User: A serine on a helix of large ribosomal subunit protein uL23, from Enterococcus faecalis, lies at the heart of the patch this nanobody is modelled against.

Target: MELLDVIKRPVITEKSMLAMDEKKYTFEVDTRANKTLVKQAVESAFDVKVANVNILNVRPKFKRMGKYAGYTKKRRKAIVTLTEDSKEIQLFEAAE

Starting nanobody: EVQLLESGGGLVQPGGSLRLSCAASGFTFSSDSMYWVRQAPGKGPEWVSGIHISGDNIYYADSVKGRFTISRDNSKNTLYLQMNSLRAEDTAVYYCAKLYWDWAEGQISEYRGQGTLVTVSS

Predicted complex (target, then binder):
Amino acid sequence: MELLDVIKRPVITEKSMLAMDEKKYTFEVDTRANKTLVKQAVESAFDVKVANVNILNVRPKFKRMGKYAGYTKKRRKAIVTLTEDSKEIQLFEAAE
Amino acid sequence: EVQLLESGGGLVQPGGSLRLSCAASGFTFSSDSMYWVRQAPGKGPEWVSGIHISGDNIYYADSVKGRFTISRDNSKNTLYLQMNSLRAEDTAVYYCAKLYWDWAEGQISEYRGQGTLVTVSS
């Protein structure tokens, strides 16, 4: 598995945006990703120093939509905490 | 423009050693984390080793731990991979690479060099 495939997208919610003030960032990651791969991928992509990675597994849920039914996709999220001396991750284009 | 150029590959016998180099330009090398990825014939790419911008955090795939050593020389804008105790399964094209946040696409993308071939065969 290559690092390019590890991080799919940032997760932006009211909760995750508030966590950015504590240098915590939430990403949806590949279901095969482990803490080490996530740490390396974030450090490489954003040139930051990661203190900790927490993995969250979102299990498939059975859902019904009228006469159709099925399971949601398995998803994995990671909450990445940066070191205090690290620069912040900028996910939004700077206004200039 | 980001440019990465790998060198140092070649033919080596099992148990032998090679040192790969990656010359970098077009970005501030001392501010970037870097890694090595390899692709064996008929297989998908495999991450091998990575090094943090400070040089303090170094990571290895389980398949190469104890045999490979990643290093960098920021004064020469060069990334290295010292490969010892080489095995037939280490035969691959080796690429140096870095990730970046692609503002235009809103996603993570990769710069990767042209690669250098390492063949381990008796």

What surrounds that serine?

Reply: Target Ser44 has hydrophobic neighbours, including Leu3, Ala45 and Phe46, and acidic ones, Glu43 and Asp47. Numbering is sequential along each chain, with no antibody scheme. All structures and outcomes here are computed predictions about the interface, not measurements. Each variant is compared with the parent sequence, meaning the best design so far.

User: Binder Tyr35 in CDR1 rests on target Leu3, while His52 in CDR2 touches target Glu43 and Lys49 and hydrogen-bonds to the Val48 backbone. How does Tyr35→Phe with His52→Asn compare with the parent sequence?

Reply: It probably underperforms by a wide margin. No reliable bound arrangement emerges. Asparagine may be too short to replace the histidine, but the missing tyrosine hydroxyl could also matter.

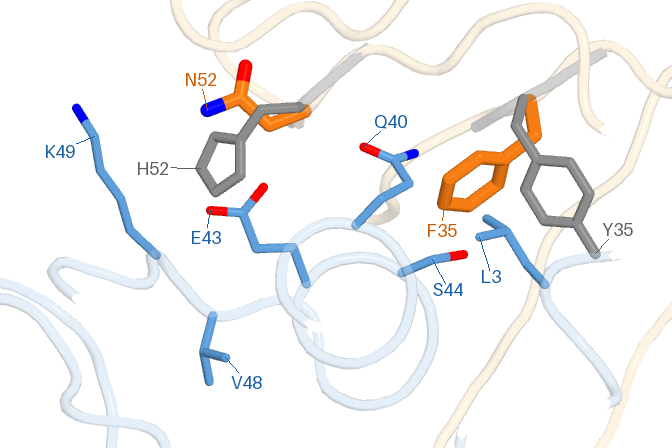
Tyr35→Phe and His52→Asn are overlaid on the parent pose, with old side chains gray, new ones orange, and target residues, including Leu3, Glu43 and Lys49, blue. These views use one predicted model apiece and draw its polar contacts as dashes; some don't hold up in repeat predictions, and the text doesn't count them.

User: What happens to affinity if those positions take Tyr35→Leu and His52→Tyr instead?

Reply: Predicted affinity falls. The binder's placement is uncertain, so I can only infer that leucine replaces the aromatic ring poorly, or that tyrosine cannot reproduce the histidine's hydrogen bond.

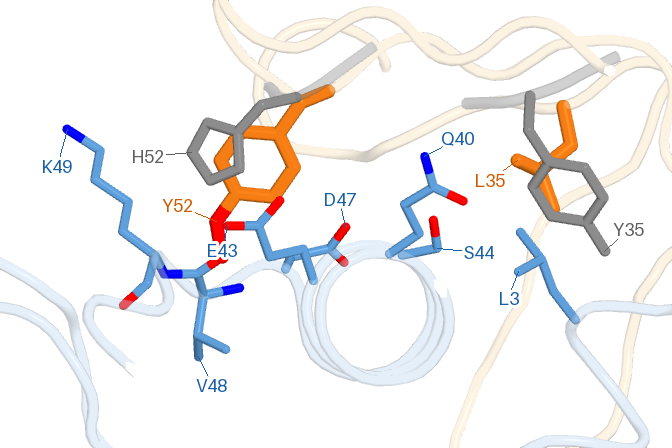
Tyr35→Leu and His52→Tyr appear with target Leu3, Glu43, Val48 and Lys49.

User: Binder Trp103 in CDR3 lies against the target loop from Gln90 to Glu93. Can Trp103→Ile be regarded as beneficial?

Reply: No, in this parent sequence it is predicted to be strongly detrimental. There is no dependable model of the new contacts, though isoleucine offers the loop less surface, which may matter in this background.

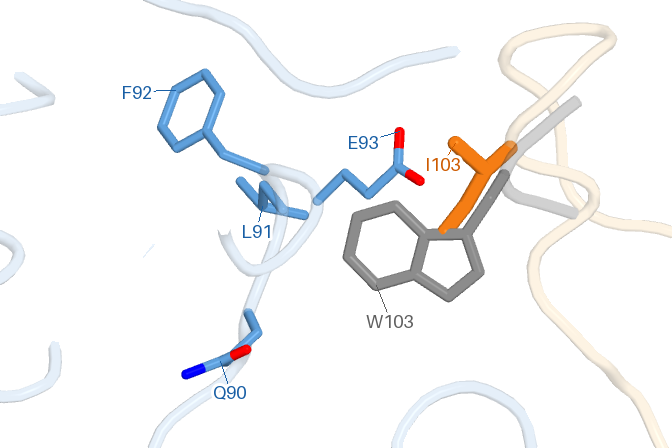
Trp103→Ile is overlaid on the parent pose beside target Gln90 through Glu93.

User: Binder Leu99 in CDR3 nestles among target Leu3, Leu4, Ala41, Ser44 and Ala45, its backbone hydrogen-bonding to Ser44. Does binding go up, down or stay flat with Leu99→His and Trp103→Lys?

Reply: Sharply down, in the prediction. The complex is unresolved, but both substitutions put polar groups against largely hydrophobic surfaces, and either could be costly.

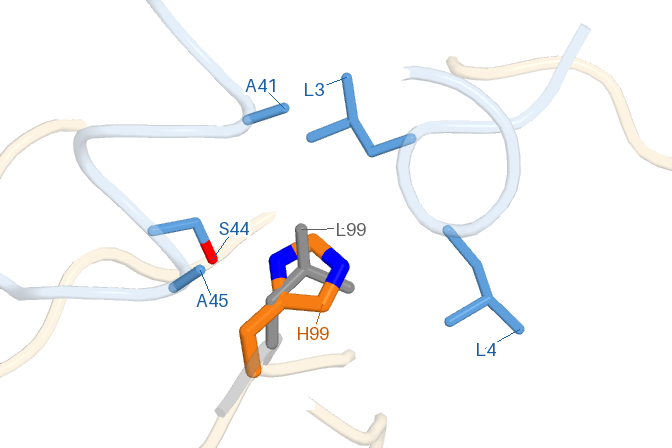
Leu99→His is superimposed on the parent pose among target Leu3, Leu4, Ala41, Ser44 and Ala45.

User: Binder Met34 in CDR1 grazes target Gln40, and Trp101 in CDR3 leans on target Pro10 and Phe46. Plainly, does Met34→Leu with Trp101→Leu help or harm?

Reply: It harms predicted binding greatly, leaving no trustworthy pose. Leucine probably cannot span the surface the indole covers, although changing Met34 might also disturb the nanobody's own packing.

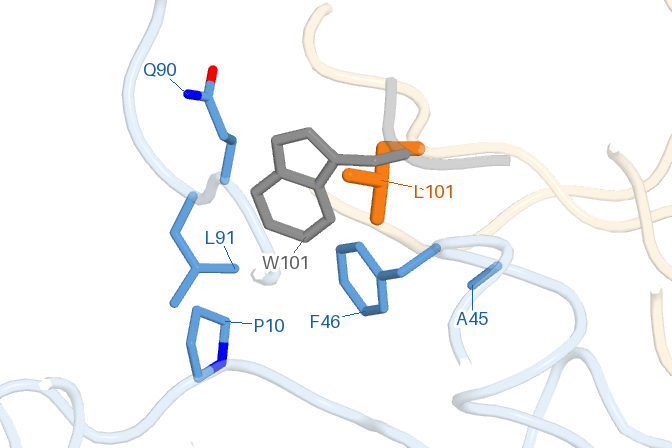
Trp101→Leu is laid onto the parent pose near target Pro10, Phe46 and Leu91.

User: Binder Tyr59 in CDR2 contacts target Lys39 and Gln40 and hydrogen-bonds to Glu43. Ile108 in CDR3 touches target Ile7, Ala45 and Phe46. Evaluate Tyr59→Met with Ile108→Val.

Reply: It probably about matches the parent sequence, which is retained. Met59 touches target Thr36 and Gln40 without the hydrogen bond, and Val108 keeps Ile7 and Ala45. A new backbone hydrogen bond between binder Trp101 and target Ala45 may offset the losses.

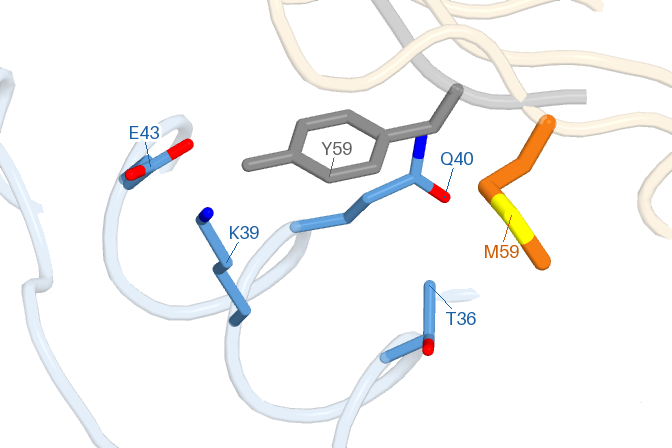
Tyr59→Met is shown with target Thr36, Lys39, Gln40 and Glu43.

User: Binder Ser109 in CDR3 only brushes target Leu4, part of the pocket around binder Leu99. What happens to affinity with Leu99→Trp and Ser109→Thr?

Reply: Computed affinity falls steeply. No convincing complex forms in the model. Tryptophan plausibly overfills the pocket, though the threonine's effect cannot be separated out.

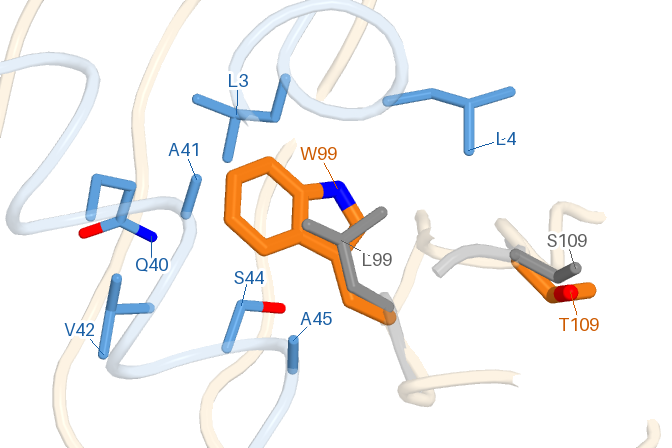
Leu99→Trp and Ser109→Thr are overlaid on the parent pose near target Leu3, Leu4 and Ser44.

User: Binder Glu110 in CDR3 touches target Leu4 and sits near the like-charged Glu2. Is Glu110→Trp beneficial alongside Trp103→Gln at the target loop?

Reply: No, the pair is predicted to be very detrimental, and its contacts cannot be assigned. Any relief of repulsion may be outweighed by added bulk at 110 or lost hydrophobic packing at 103.

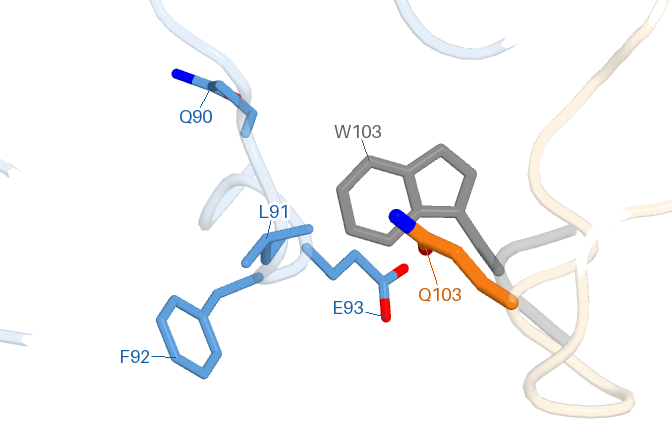
Trp103→Gln is placed on the parent pose beside target Gln90 through Glu93.

User: Up, down or flat for His52→Asn with Ile108→Asn, replacing the residues that face target Glu43 and Ile7, respectively?

Reply: Far down, by prediction, with no settled binding geometry. Asparagine at 108 likely suits its hydrophobic surroundings poorly, and the histidine's contacts may be lost too.

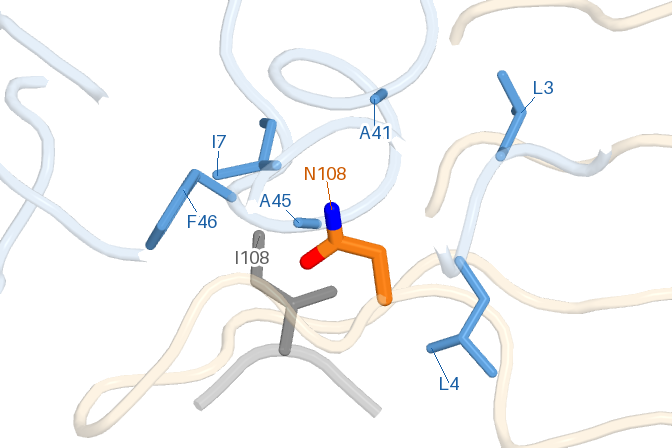
Ile108→Asn is superimposed on the parent pose near target Ile7, Ala45 and Phe46.

User: Binder Asp56 in CDR2 just reaches target Lys49. Does Asp56→Trp help or harm when Trp101→Met replaces the ring against target Pro10 and Phe46?

Reply: It is expected to harm binding severely. The pose is doubtful, but methionine may cover too little of that surface, and a negative charge near target Lys49 also disappears.

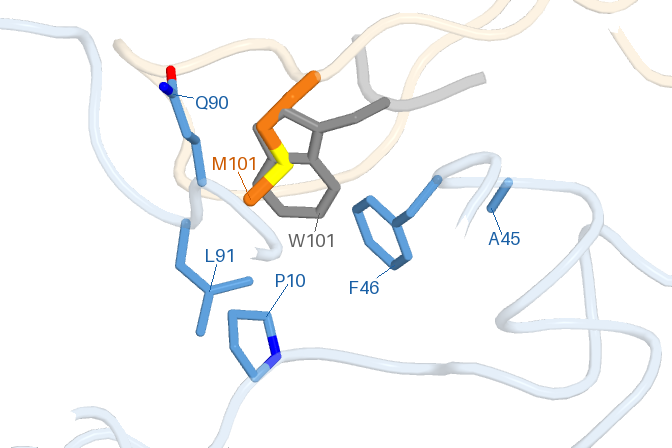
Trp101→Met appears with target Pro10, Ala45, Phe46 and Leu91.

User: Evaluate Ser109→Lys alone, where the serine skims target Leu4.

Reply: It probably outperforms the parent sequence and is carried forward. Lys109 still only skims Leu4, while binder Ser33 gains contact with target Glu43. The local contacts do not explain the gain, though extra positive charge might suit this acidic site.

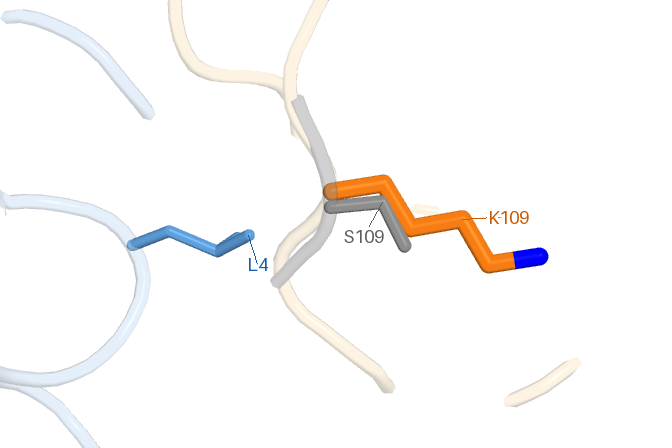
Ser109→Lys is shown beside target Leu4.

User: What happens to affinity with Ile108→Leu, where isoleucine meets target Ile7, Ala45 and Phe46?

Reply: Modelled affinity falls. Leu108 keeps target Ile7 and Ala45 but trades Phe46 for Leu4. Binder Ser33 loses its Glu43 contact and a backbone hydrogen bond to target Ser44, and binder Tyr35 loses contact with that serine too. Moving the side chain's branch point seems to shift how CDR1 sits.

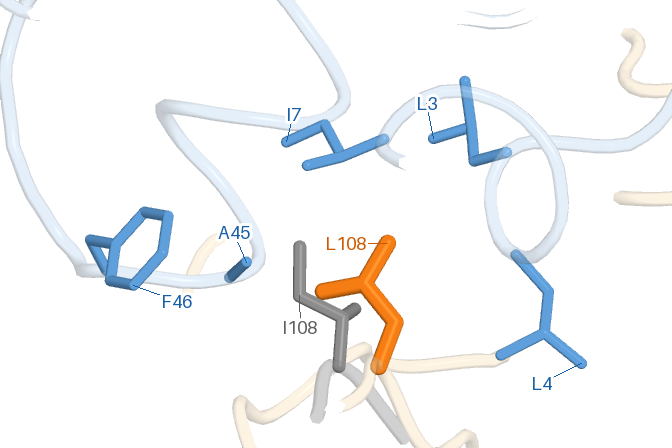
Ile108→Leu appears among target Leu4, Ile7, Ala45 and Phe46.

User: Binder Gly50 in CDR2 makes a backbone hydrogen bond to target Gln40. Is Gly50→Ala beneficial together with Leu99→Asn in the pocket by target Ala41?

Reply: No, the prediction is strongly unfavorable and gives no credible docking. Asparagine would bury a polar amide in a hydrophobic pocket, and alanine's methyl might crowd its neighbours.

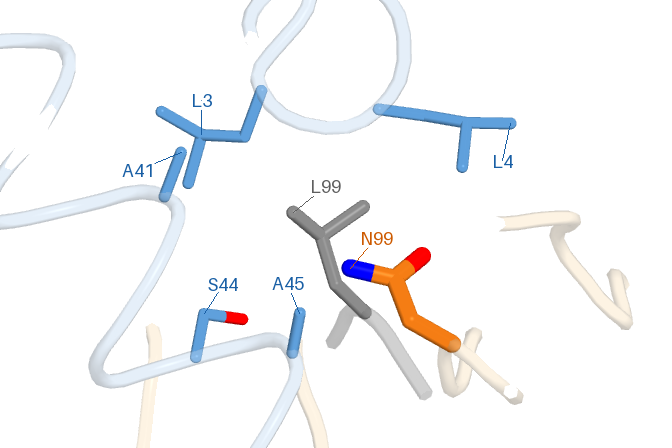
Leu99→Asn is shown with target Leu3, Leu4, Ala41, Ser44 and Ala45.

User: Binder Tyr35 now touches target Leu3 and Ser44, and His52 still lies against target Glu43 and Lys49. Up, down or flat for Tyr35→Val with His52→Lys?

Reply: Predicted binding goes well down, by a large margin. With the placement unclear, I can only suggest that valine leaves a gap or that lysine fits poorly near target Lys49.

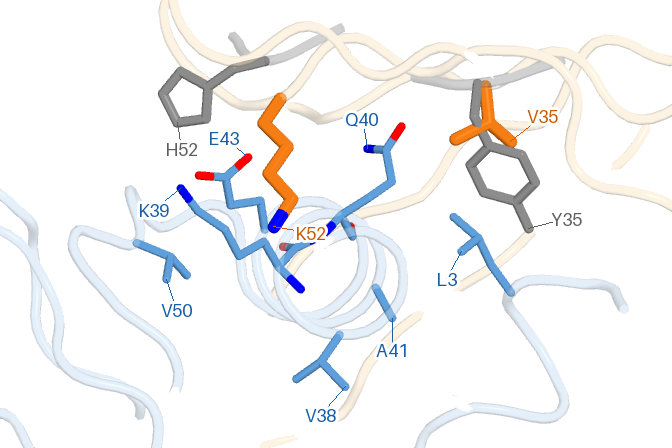
Tyr35→Val and His52→Lys are laid onto the parent pose near target Leu3, Gln40 and Glu43.

User: Binder Ser33 in CDR1 touches target Glu43 and Ser44 and, like Leu99, hydrogen-bonds to Ser44 through its backbone. Does Ser33→Leu with Leu99→Phe help or harm?

Reply: It harms computed binding badly. No clear arrangement results, perhaps because the larger side chains hold the binder away from the target helix.

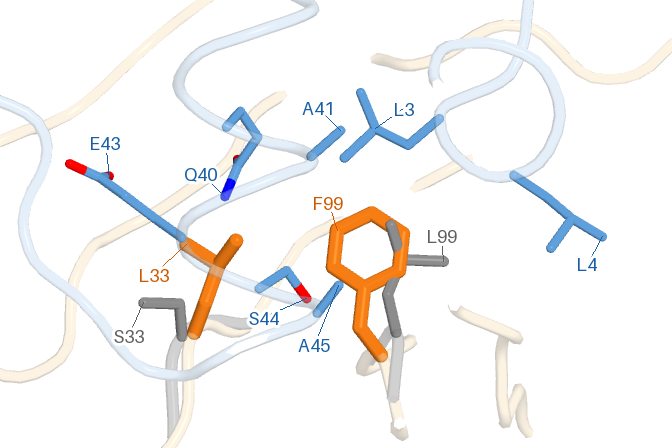
Ser33→Leu and Leu99→Phe are overlaid on the parent pose near target Leu3, Glu43 and Ser44.

User: Binder Asp32 in CDR1 sits near the like-charged target Asp47, and Trp103 covers target Gln90 through Glu93. Evaluate Asp32→Asn with Trp103→Ile.

Reply: It probably outperforms the parent sequence, and both substitutions are kept. Asn32 lightly touches target Asp47, and Ile103 retains Leu91, Phe92 and Glu93. Binder Ser33 exchanges its hydrogen bond to target Ser44 for bonds to Asp47 and the Glu43 backbone.

Relief of charge repulsion is a plausible reason. Trp103→Ile alone fares very poorly in the starting sequence, so its effect appears to depend on context, which here includes both Asn32 and Lys109.

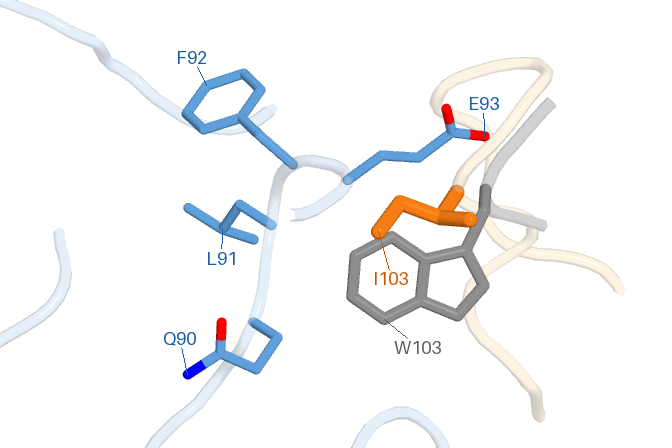
Trp103→Ile appears beside target Gln90, Leu91, Phe92 and Glu93.

User: Besides making those bonds, binder Ser33 rests on target Ser44, while Ile53 in CDR2 touches target Asp47. What happens to affinity with Ser33→Thr and Ile53→Tyr?

Reply: Predicted affinity rises, and this becomes the parent sequence. Thr33 lies against target Glu43 and Ser44, its backbone hydrogen-bonding to both Ser44 and Asp47. Tyr53 keeps the Asp47 contact. The added methyl may improve the fit, or tyrosine may suit the polar surface better, but neither is tested alone.

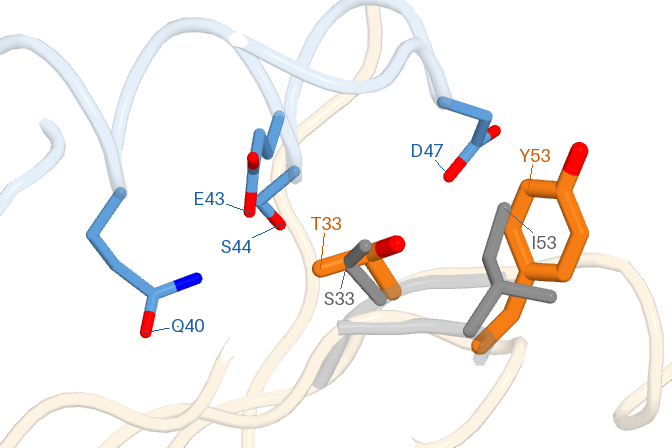
Ser33→Thr and Ile53→Tyr are shown with target Gln40, Glu43, Ser44 and Asp47.

User: Binder Tyr35 contacts target Leu3 and Ser44, and Ile108 now contacts target Ile7 and Ala45. Is Tyr35→Ser with Ile108→Val beneficial?

Reply: No, it is predicted to be highly detrimental. Ser35 scarcely reaches its former partners. Val108 adds target Leu4 and Tyr53 adds target Val48, but Thr33 loses its bond to target Ser44, and framework Trp47 loses its hold on target Met1 and Thr36. Since Val108 is tolerated alongside Met59, the missing ring at 35 is the likelier cause.

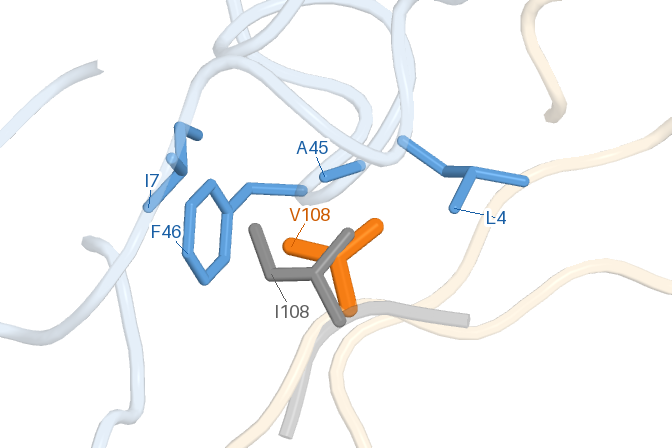
Ile108→Val appears among target Leu4, Ile7, Ala45 and Phe46.

User: Which design ranks highest overall?

Reply: The one carrying Asp32→Asn, Ser33→Thr, Ile53→Tyr, Trp103→Ile and Ser109→Lys. Its predicted binding is far better than the starting nanobody's, and its interface is modelled with confidence.

Final nanobody: EVQLLESGGGLVQPGGSLRLSCAASGFTFSSNTMYWVRQAPGKGPEWVSGIHYSGDNIYYADSVKGRFTISRDNSKNTLYLQMNSLRAEDTAVYYCAKLYWDIAEGQIKEYRGQGTLVTVSS

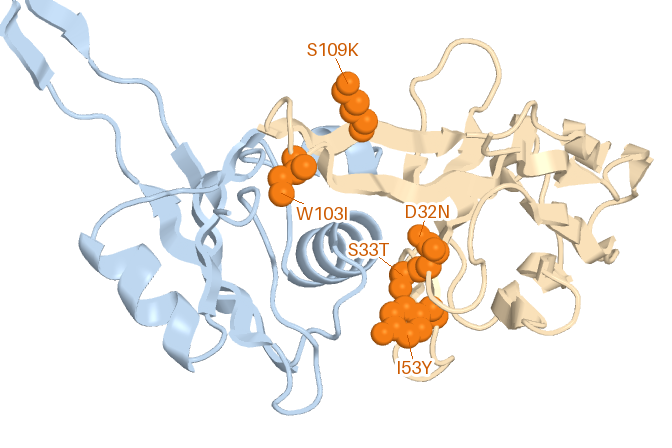
The whole complex shows the target in pale blue and the binder in pale orange, with side chains that differ from the start as orange spheres.

User: What does this target want from a binder?

Reply: The predictions favor a closely fitted hydrophobic centre. That means binder Leu99 in the pocket by target Leu3 and Ala45, Tyr35 against target Ser44, Trp101 across target Pro10, Phe46 and Leu91, and a beta-branched residue at 108 against target Ile7. Position 103 appears to need a hydrophobic side chain, with isoleucine acceptable in some backgrounds. Framework Trp47 and Arg112 hold the target's N-terminus.

Around that centre, they favor polar partners. Binder His52, Asn57 and Tyr59 engage target Glu43, while binder Lys98 and Asp56 form salt bridges with target Asp47 and Lys49, respectively. The best design also has a neutral residue at 32, a small one at 33, tyrosine at 53 and lysine at 109.

They disfavor polar or aromatic replacements at 99, smaller residues at 35 or 101, replacing His52, and leucine or asparagine at 108. Most of those warnings rest on paired substitutions, so they apply more firmly to the combinations than to any single position.